The target is uracil-DNA glycosylase.

Target sequence: MCNACERCYLSIANRRIPGGGAGCTPTLRRTIMFVGDTPTITDYKTQTIFNGRSTKIVSQFINDYKLTAWTIKSTLIQCVCAEPTEHYAETCYPNFIATIRKYKPTIIVAVGQFVYQFLKEEKYKSMASVVNKPVRFNDAILIPIYSPAYIMRNKCYSEYVKSFNLISDIFAELCKEYRYYR

Starting minibinder sequence: SERRAWRRRSDRDNEEWQERFQAALEKFRELAKKLGDGEVSEEEVEEQREYLREALREFLRRIR

Backbone model:
Amino acid sequence: MCNACERCYLSIANRRIPGGGAGCTPTLRRTIMFVGDTPTITDYKTQTIFNGRSTKIVSQFINDYKLTAWTIKSTLIQCVCAEPTEHYAETCYPNFIATIRKYKPTIIVAVGQFVYQFLKEEKYKSMASVVNKPVRFNDAILIPIYSPAYIMRNKCYSEYVKSFNLISDIFAELCKEYRYYR
Amino acid sequence: SERRAWRRRSDRDNEEWQERFQAALEKFRELAKKLGDGEVSEEEVEEQREYLREALREFLRRIR
Repeated sequence: MCNACERCYLSIANRRIPGGGAGCTPTLRRTIMFVGDTPTITDYKTQTIFNGRSTKIVSQFINDYKLTAWTIKSTLIQCVCAEPTEHYAETCYPNFIATIRKYKPTIIVAVGQFVYQFLKEEKYKSMASVVNKPVRFNDAILIPIYSPAYIMRNKCYSEYVKSFNLISDIFAELCKEYRYYR
Repeated sequence: SERRAWRRRSDRDNEEWQERFQAALEKFRELAKKLGDGEVSEEEVEEQREYLREALREFLRRIR
């Protein structure tokens, strides 16, 4: 049970998945954090974020682009819930920040409209107007992408090809520059 | 809000960097497309990639 979630009903069911990475590599210089809204029941049962019916598509693209070793997966609301709300995300925000402080990602991928709007606190524009347009978010570059549910429902997997090409290109250039940062 | 407090940085410096990075990225993507069409050279694309890298170097220096 997280400290920020004592008033949060979701923590009572104890179905939380903290943010983290496969293999738990402590390399802080070259990490990409993918952020969803909530974990699925499957995510909880497997302790693997982005492992549900639609969200698995994100993990498939991460693997296909050879990004798995550099990837941190997290959600804004770290407990399974039926519908994300801004209130749950705000209450859980210290957990999200703790994940960022632990892994210090330089790229944060906001998966879906809810995540993007929550993190940027900006007036809503169409998701199409913001996807694949990197913006500064504190010590990271934030890249919004469509939710996997949207991609699957509309069969628009080419949008994820565009997104992951962009993510991969920026990550490759950041990795080259990390040699100087050391 | 907690989100705003955590994000607090010099607004002018953030806006200036973001504008340069987005412009460099958009121009790089445009030139890469034109390279595929045969309208520009590999050297022109690489020159634009270096502007993108410079923006990334500035970003990395500021997040220390």

All structures and effects on binding described here come from computation, and none from measurement.

Trial 1 makes the binder swaps E2Q in helix 1 and R57V in helix 3. The baseline, meaning the best design so far, is the starting sequence, which has no reliable placement on the target, so neither old residue has known contacts. The pair is predicted to be deleterious. Removing these opposite charges leaves the binding mode unresolved, and no contact explains the decline.

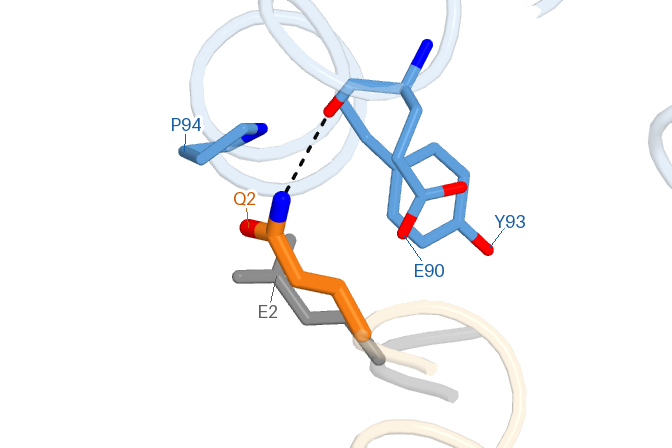
Close-up of E2Q with target E90, Y93 and P94, showing the old side chain in gray, the new one in orange and target residues in blue. Here and below, any dashes link polar atoms that lie close in one sampled model; the discussion ignores those that don't recur across predictions.

Trial 2 combines R3M in helix 1 with Q22W in helix 2, replacing polar residues that have no assignable partners. The variant scores below the baseline. Methionine and tryptophan offer more nonpolar surface, but no dependable interface forms.

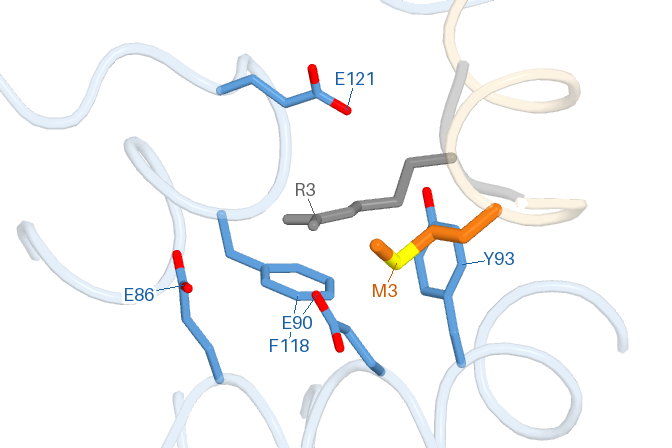
Close-up of R3M with target E86, E90, Y93, F118 and E121.

Trial 3 introduces N14I in helix 2 and R62W in helix 3, where the old contacts are likewise unknown. Together they are predicted to diminish binding. The binder's position stays uncertain with these hydrophobic side chains, and neither can be singled out as the cause.

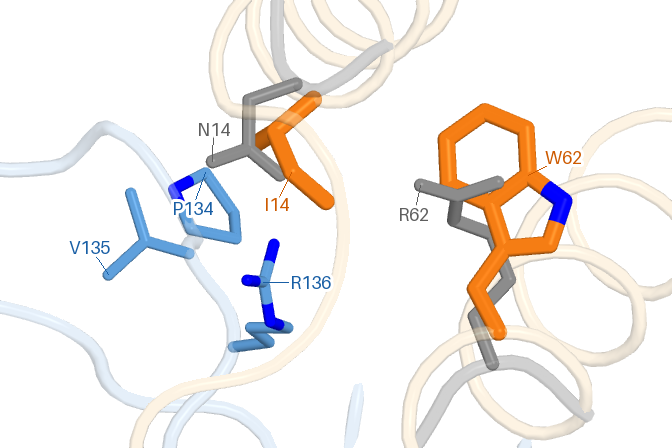
N14I and R62W with target P134, V135 and R136, the old binder superposed on the new pose.

In trial 4, E2D shortens an acidic side chain in helix 1 and Q18E turns an amide in helix 2 into an acid. Neither original has an established partner. The result is predicted to be deleterious, and the variant offers no trustworthy contacts to show why.

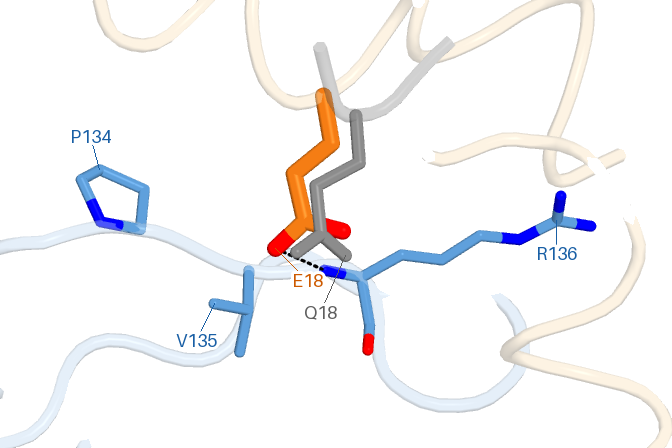
Close-up of Q18E with target P134, V135 and R136.

Trial 5 replaces two arginines of undefined role, through R9E in the loop after helix 1 and R57T in helix 3. This design scores below the baseline. Shifting the net charge toward negative does not settle the binder on the target.

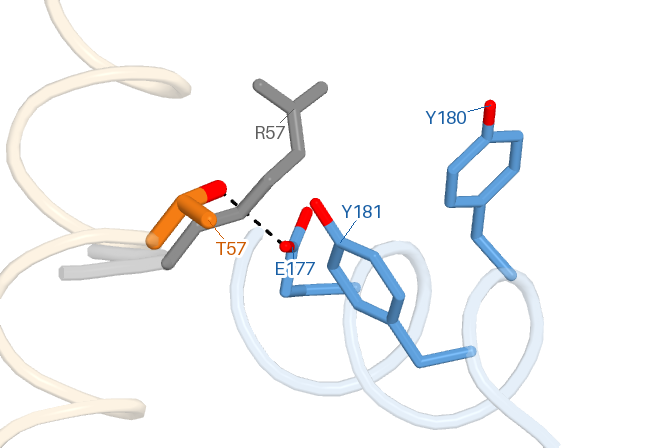
Close-up of R57T with target E177, Y180 and Y181.

Trial 6 substitutes small amides for long or bulky residues, with W17Q in helix 2 and R49N in helix 3. What the old side chains touch is unresolved. The swaps are predicted to diminish binding, though the still ambiguous complex supplies no reason.

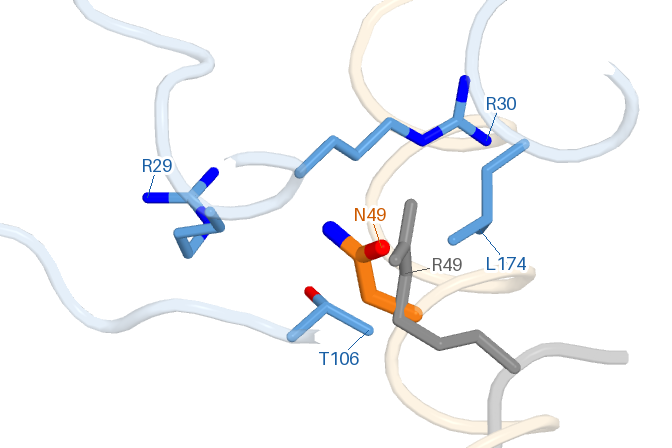
R49N with target R29, R30, T106 and L174, the old binder superposed on the new pose.

Trial 7 pairs L56Y in helix 3 with R64Q at the binder's C-terminus, both without known contacts. The combination is predicted to be deleterious. Tyrosine is larger and more polar than leucine, but without a credible arrangement of the chains, a poor fit cannot be separated from the loss of the terminal arginine.

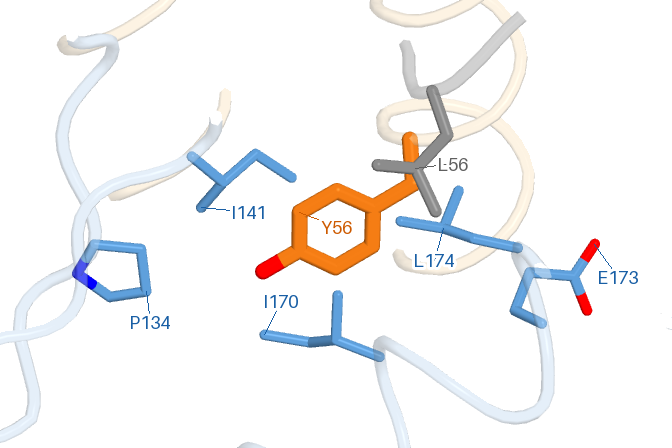
Close-up of L56Y with target P134, I141, I170, E173 and L174.

Trial 8 enlarges two hydrophobic residues a turn apart on helix 2, through F21W and L25F. Neither has a defined partner in the baseline. The variant scores below it, and the added aromatic bulk yields no well-defined interface.

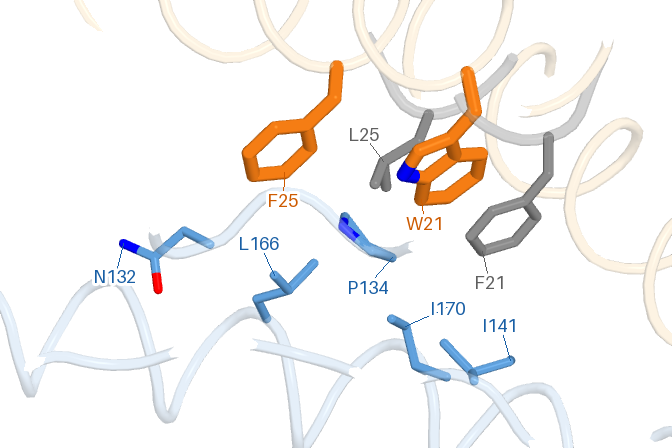
Close-up of F21W and L25F with target N132, P134, I141, L166 and I170.

Trial 9 neutralizes successive turns of helix 3 with R49Q and R53L, at sites whose contacts are undetermined. Binding is predicted to diminish. Docking remains unreliable, so the change cannot be traced to any interaction.

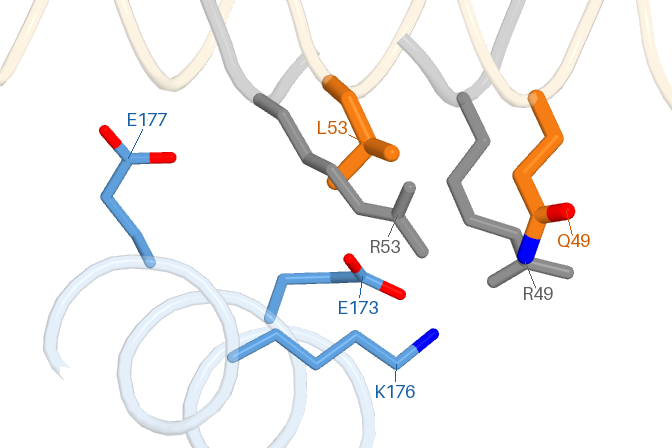
Close-up of R53L and R49Q with target E173, K176 and E177.

Trial 10 applies R3A in helix 1 and R57Y in helix 3, where neither arginine can be matched to a target residue. The pair is predicted to be deleterious, and the binder again lacks a clear position. Every variant that replaces binder R3 or R57 has fared worse, although always with a second swap present.

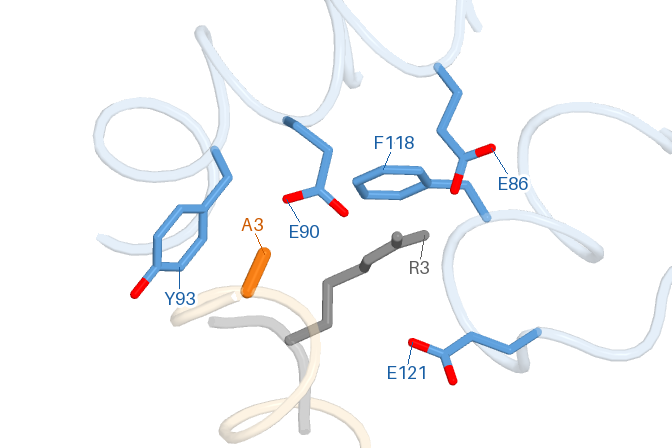
Close-up of R3A with target E86, E90, Y93, F118 and E121.

Trial 11 makes R9N in the loop and R53M in helix 3, again with no old contacts to go on. It scores below the baseline. These uncharged replacements leave the interface undefined and the outcome unexplained.

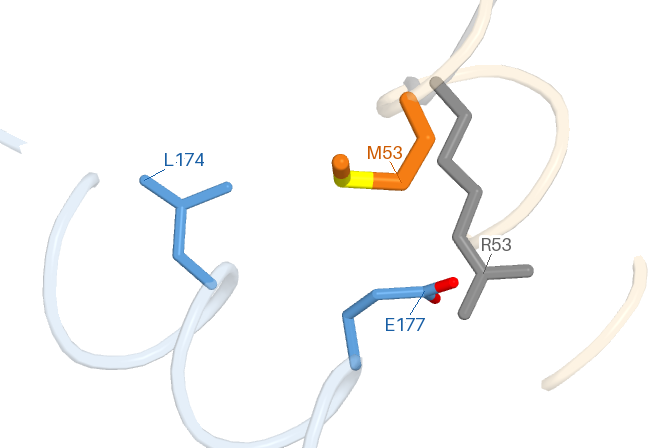
R53M with target L174 and E177, the old binder superposed on the new pose.

Trial 12 alters the end of helix 3 with F59R and I63W, replacing nonpolar residues with no identified partners. The swaps are predicted to diminish binding. Putting a charge in place of a ring and enlarging its neighbor could disturb a hydrophobic face, but the model is too uncertain to confirm this.

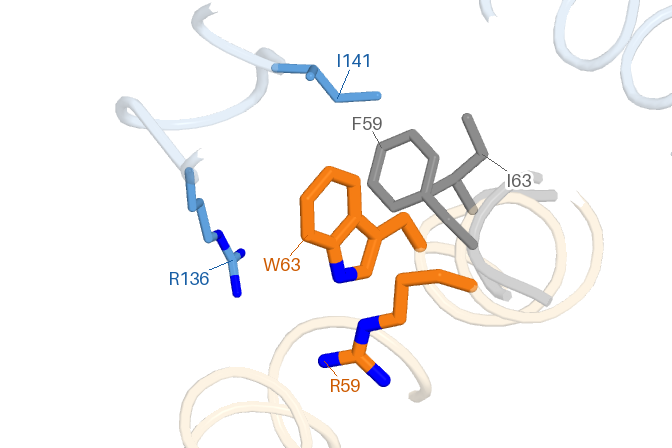
I63W and F59R with target R136 and I141, the old binder superposed on the new pose.

Trial 13 combines S10P in the loop with N14V in helix 2, replacing small polar residues whose contacts are unknown. The pair is predicted to boost binding greatly, and both swaps enter the baseline. The binder now takes a defined position, with its V14 against target R136, while its P10 makes no consistent contact with the target. Proline restricts the backbone and may hold the loop in a useful shape, and valine can cover the aliphatic part of the arginine. Neither swap is tested alone, and the similar isoleucine at position 14 gave no gain alongside R62W, so hydrophobicity there does not guarantee the effect.

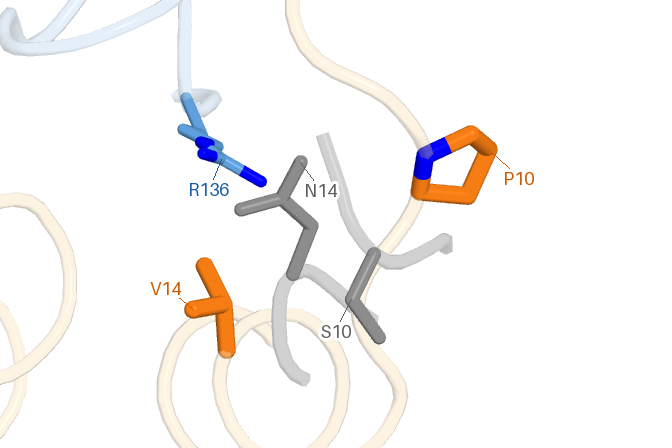
Close-up of N14V and S10P with target R136.

Trial 14 makes W6E in helix 1 and Q18R in helix 2. Binder W6 rests against target Y93, I97, I100, F137 and N138, and its backbone hydrogen-bonds to N138. Binder Q18 touches target V135 and hydrogen-bonds to the backbone of R136. The variant is predicted to be strongly deleterious, and the baseline stands. The defined binding mode is lost. Glutamate is probably ill suited to the largely hydrophobic patch that held the tryptophan, and the new arginine may be repelled by target R136, but the two effects cannot be separated.

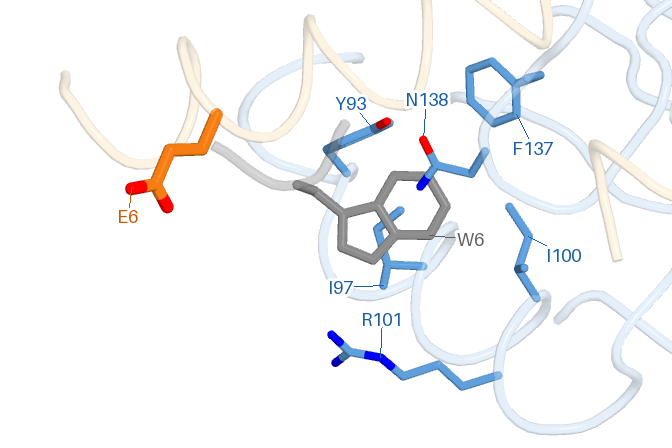
W6E with target Y93, I97, I100, R101, F137 and N138, the variant superposed on the earlier design's pose.

Trial 15 makes W6F in helix 1 and L60W in helix 3. Binder W6 occupies the patch around target Y93, I97 and F137, while binder L60 touches only target I141. The design scores far above the baseline and replaces it, carrying both swaps forward. Binder F6 keeps the same partners as the tryptophan, including the backbone hydrogen bond to target N138, so a smaller ring appears sufficient. Binder W60 retains target I141 and also reaches T106, L174 and Y178. Elsewhere, binder L56 meets target L174 and binder R7 gains a salt bridge to target E121, while binder R8 loses its backbone hydrogen bond to target N138. Fuller coverage of the nonpolar surface beside helix 3 is a plausible reason for the gain, though the phenylalanine may contribute too.

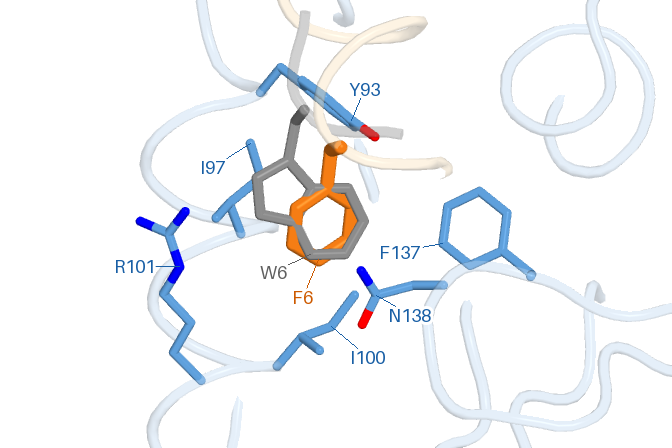
Close-up of W6F with target Y93, I97, I100, R101, F137 and N138.

Trial 16 introduces R7D in the loop and R53K in helix 3. Binder R7 touches target E121 and F137, forms a salt bridge with E121, hydrogen-bonds to the backbone of K120 and shares a backbone-to-backbone hydrogen bond with N138. Binder R53 lies against target E173, close to the like charge of K176. The pair is predicted to be beneficial and joins the baseline. Binder D7 forms salt bridges with target K120 and R136, still touches F137 and hydrogen-bonds to the backbone of N138. Binder R4 takes over the bridge to target E121, and binder P10 now meets target R136. Binder R8 stops pressing against target R136 and N138, trading its charge repulsion with R136 for a backbone hydrogen bond to it. Binder K53 has the same surroundings as the arginine it replaces. Better charge matching around the loop is therefore the likelier explanation, although no variant isolates it.

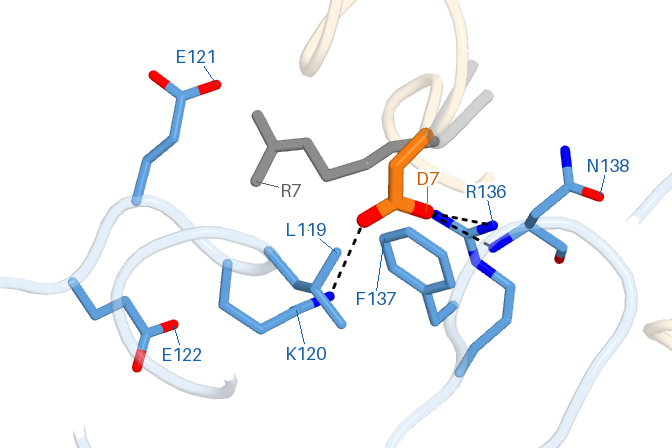
Close-up of R7D with target L119, K120, E121, E122, R136, F137 and N138.

The design from trial 16 is the best overall. It carries W6F, R7D, S10P, N14V, R53K and L60W, scores far above the starting sequence and has a confidently modelled interface.

Final sequence: SERRAFDRRPDRDVEEWQERFQAALEKFRELAKKLGDGEVSEEEVEEQREYLKEALREFWRRIR

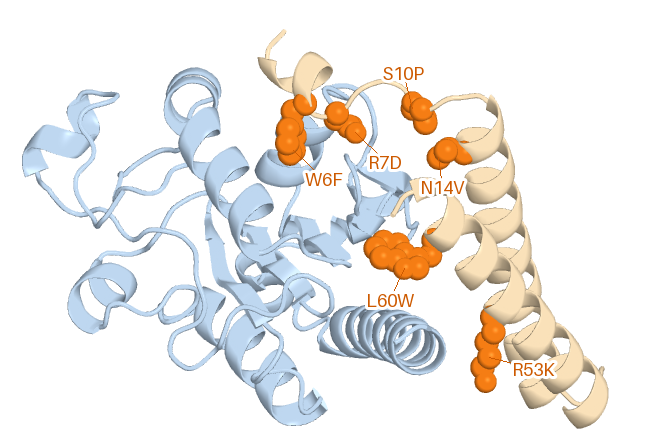
The final complex, with the target in pale blue, the binder in pale orange and side chains that differ from the start as orange spheres.

For this target, the predictions favor aromatic anchors on two largely nonpolar patches. Phenylalanine at binder position 6 covers target Y93, I97, I100 and F137, and tryptophan at position 60 covers target T106, I141 and L174. Hydrophobic side chains extend the interface, with binder F21 and L25 on the surface formed by target P134, L166 and I170, binder L56 against target I170 and L174, and binder F59 and I63 against target R136 and I141.

Between the anchors, the favored loop has an acid at position 7, facing target K120 and R136, and proline at 10, accompanied by valine at 14. Binder Q18, Q22 and R29 supply hydrogen bonds to the target backbone at R136, P134 and N132, respectively. Basic residues suit the acidic edges, where binder R3 pairs with target E86 and E90, binder R4 with target E121, binder R57 with target E173 and E177, and binder R61 with target E177.

The predictions argue against a charge at binder position 6, positive side chains crowding target R136, and removing the arginines at binder positions 3 and 57. Extra bulk at positions 21, 25 and 56 also brings no predicted benefit. All of this rests on paired swaps, and the cautions about positions 3, 21, 25, 56 and 57 are the least certain, since those trials precede any defined binding mode.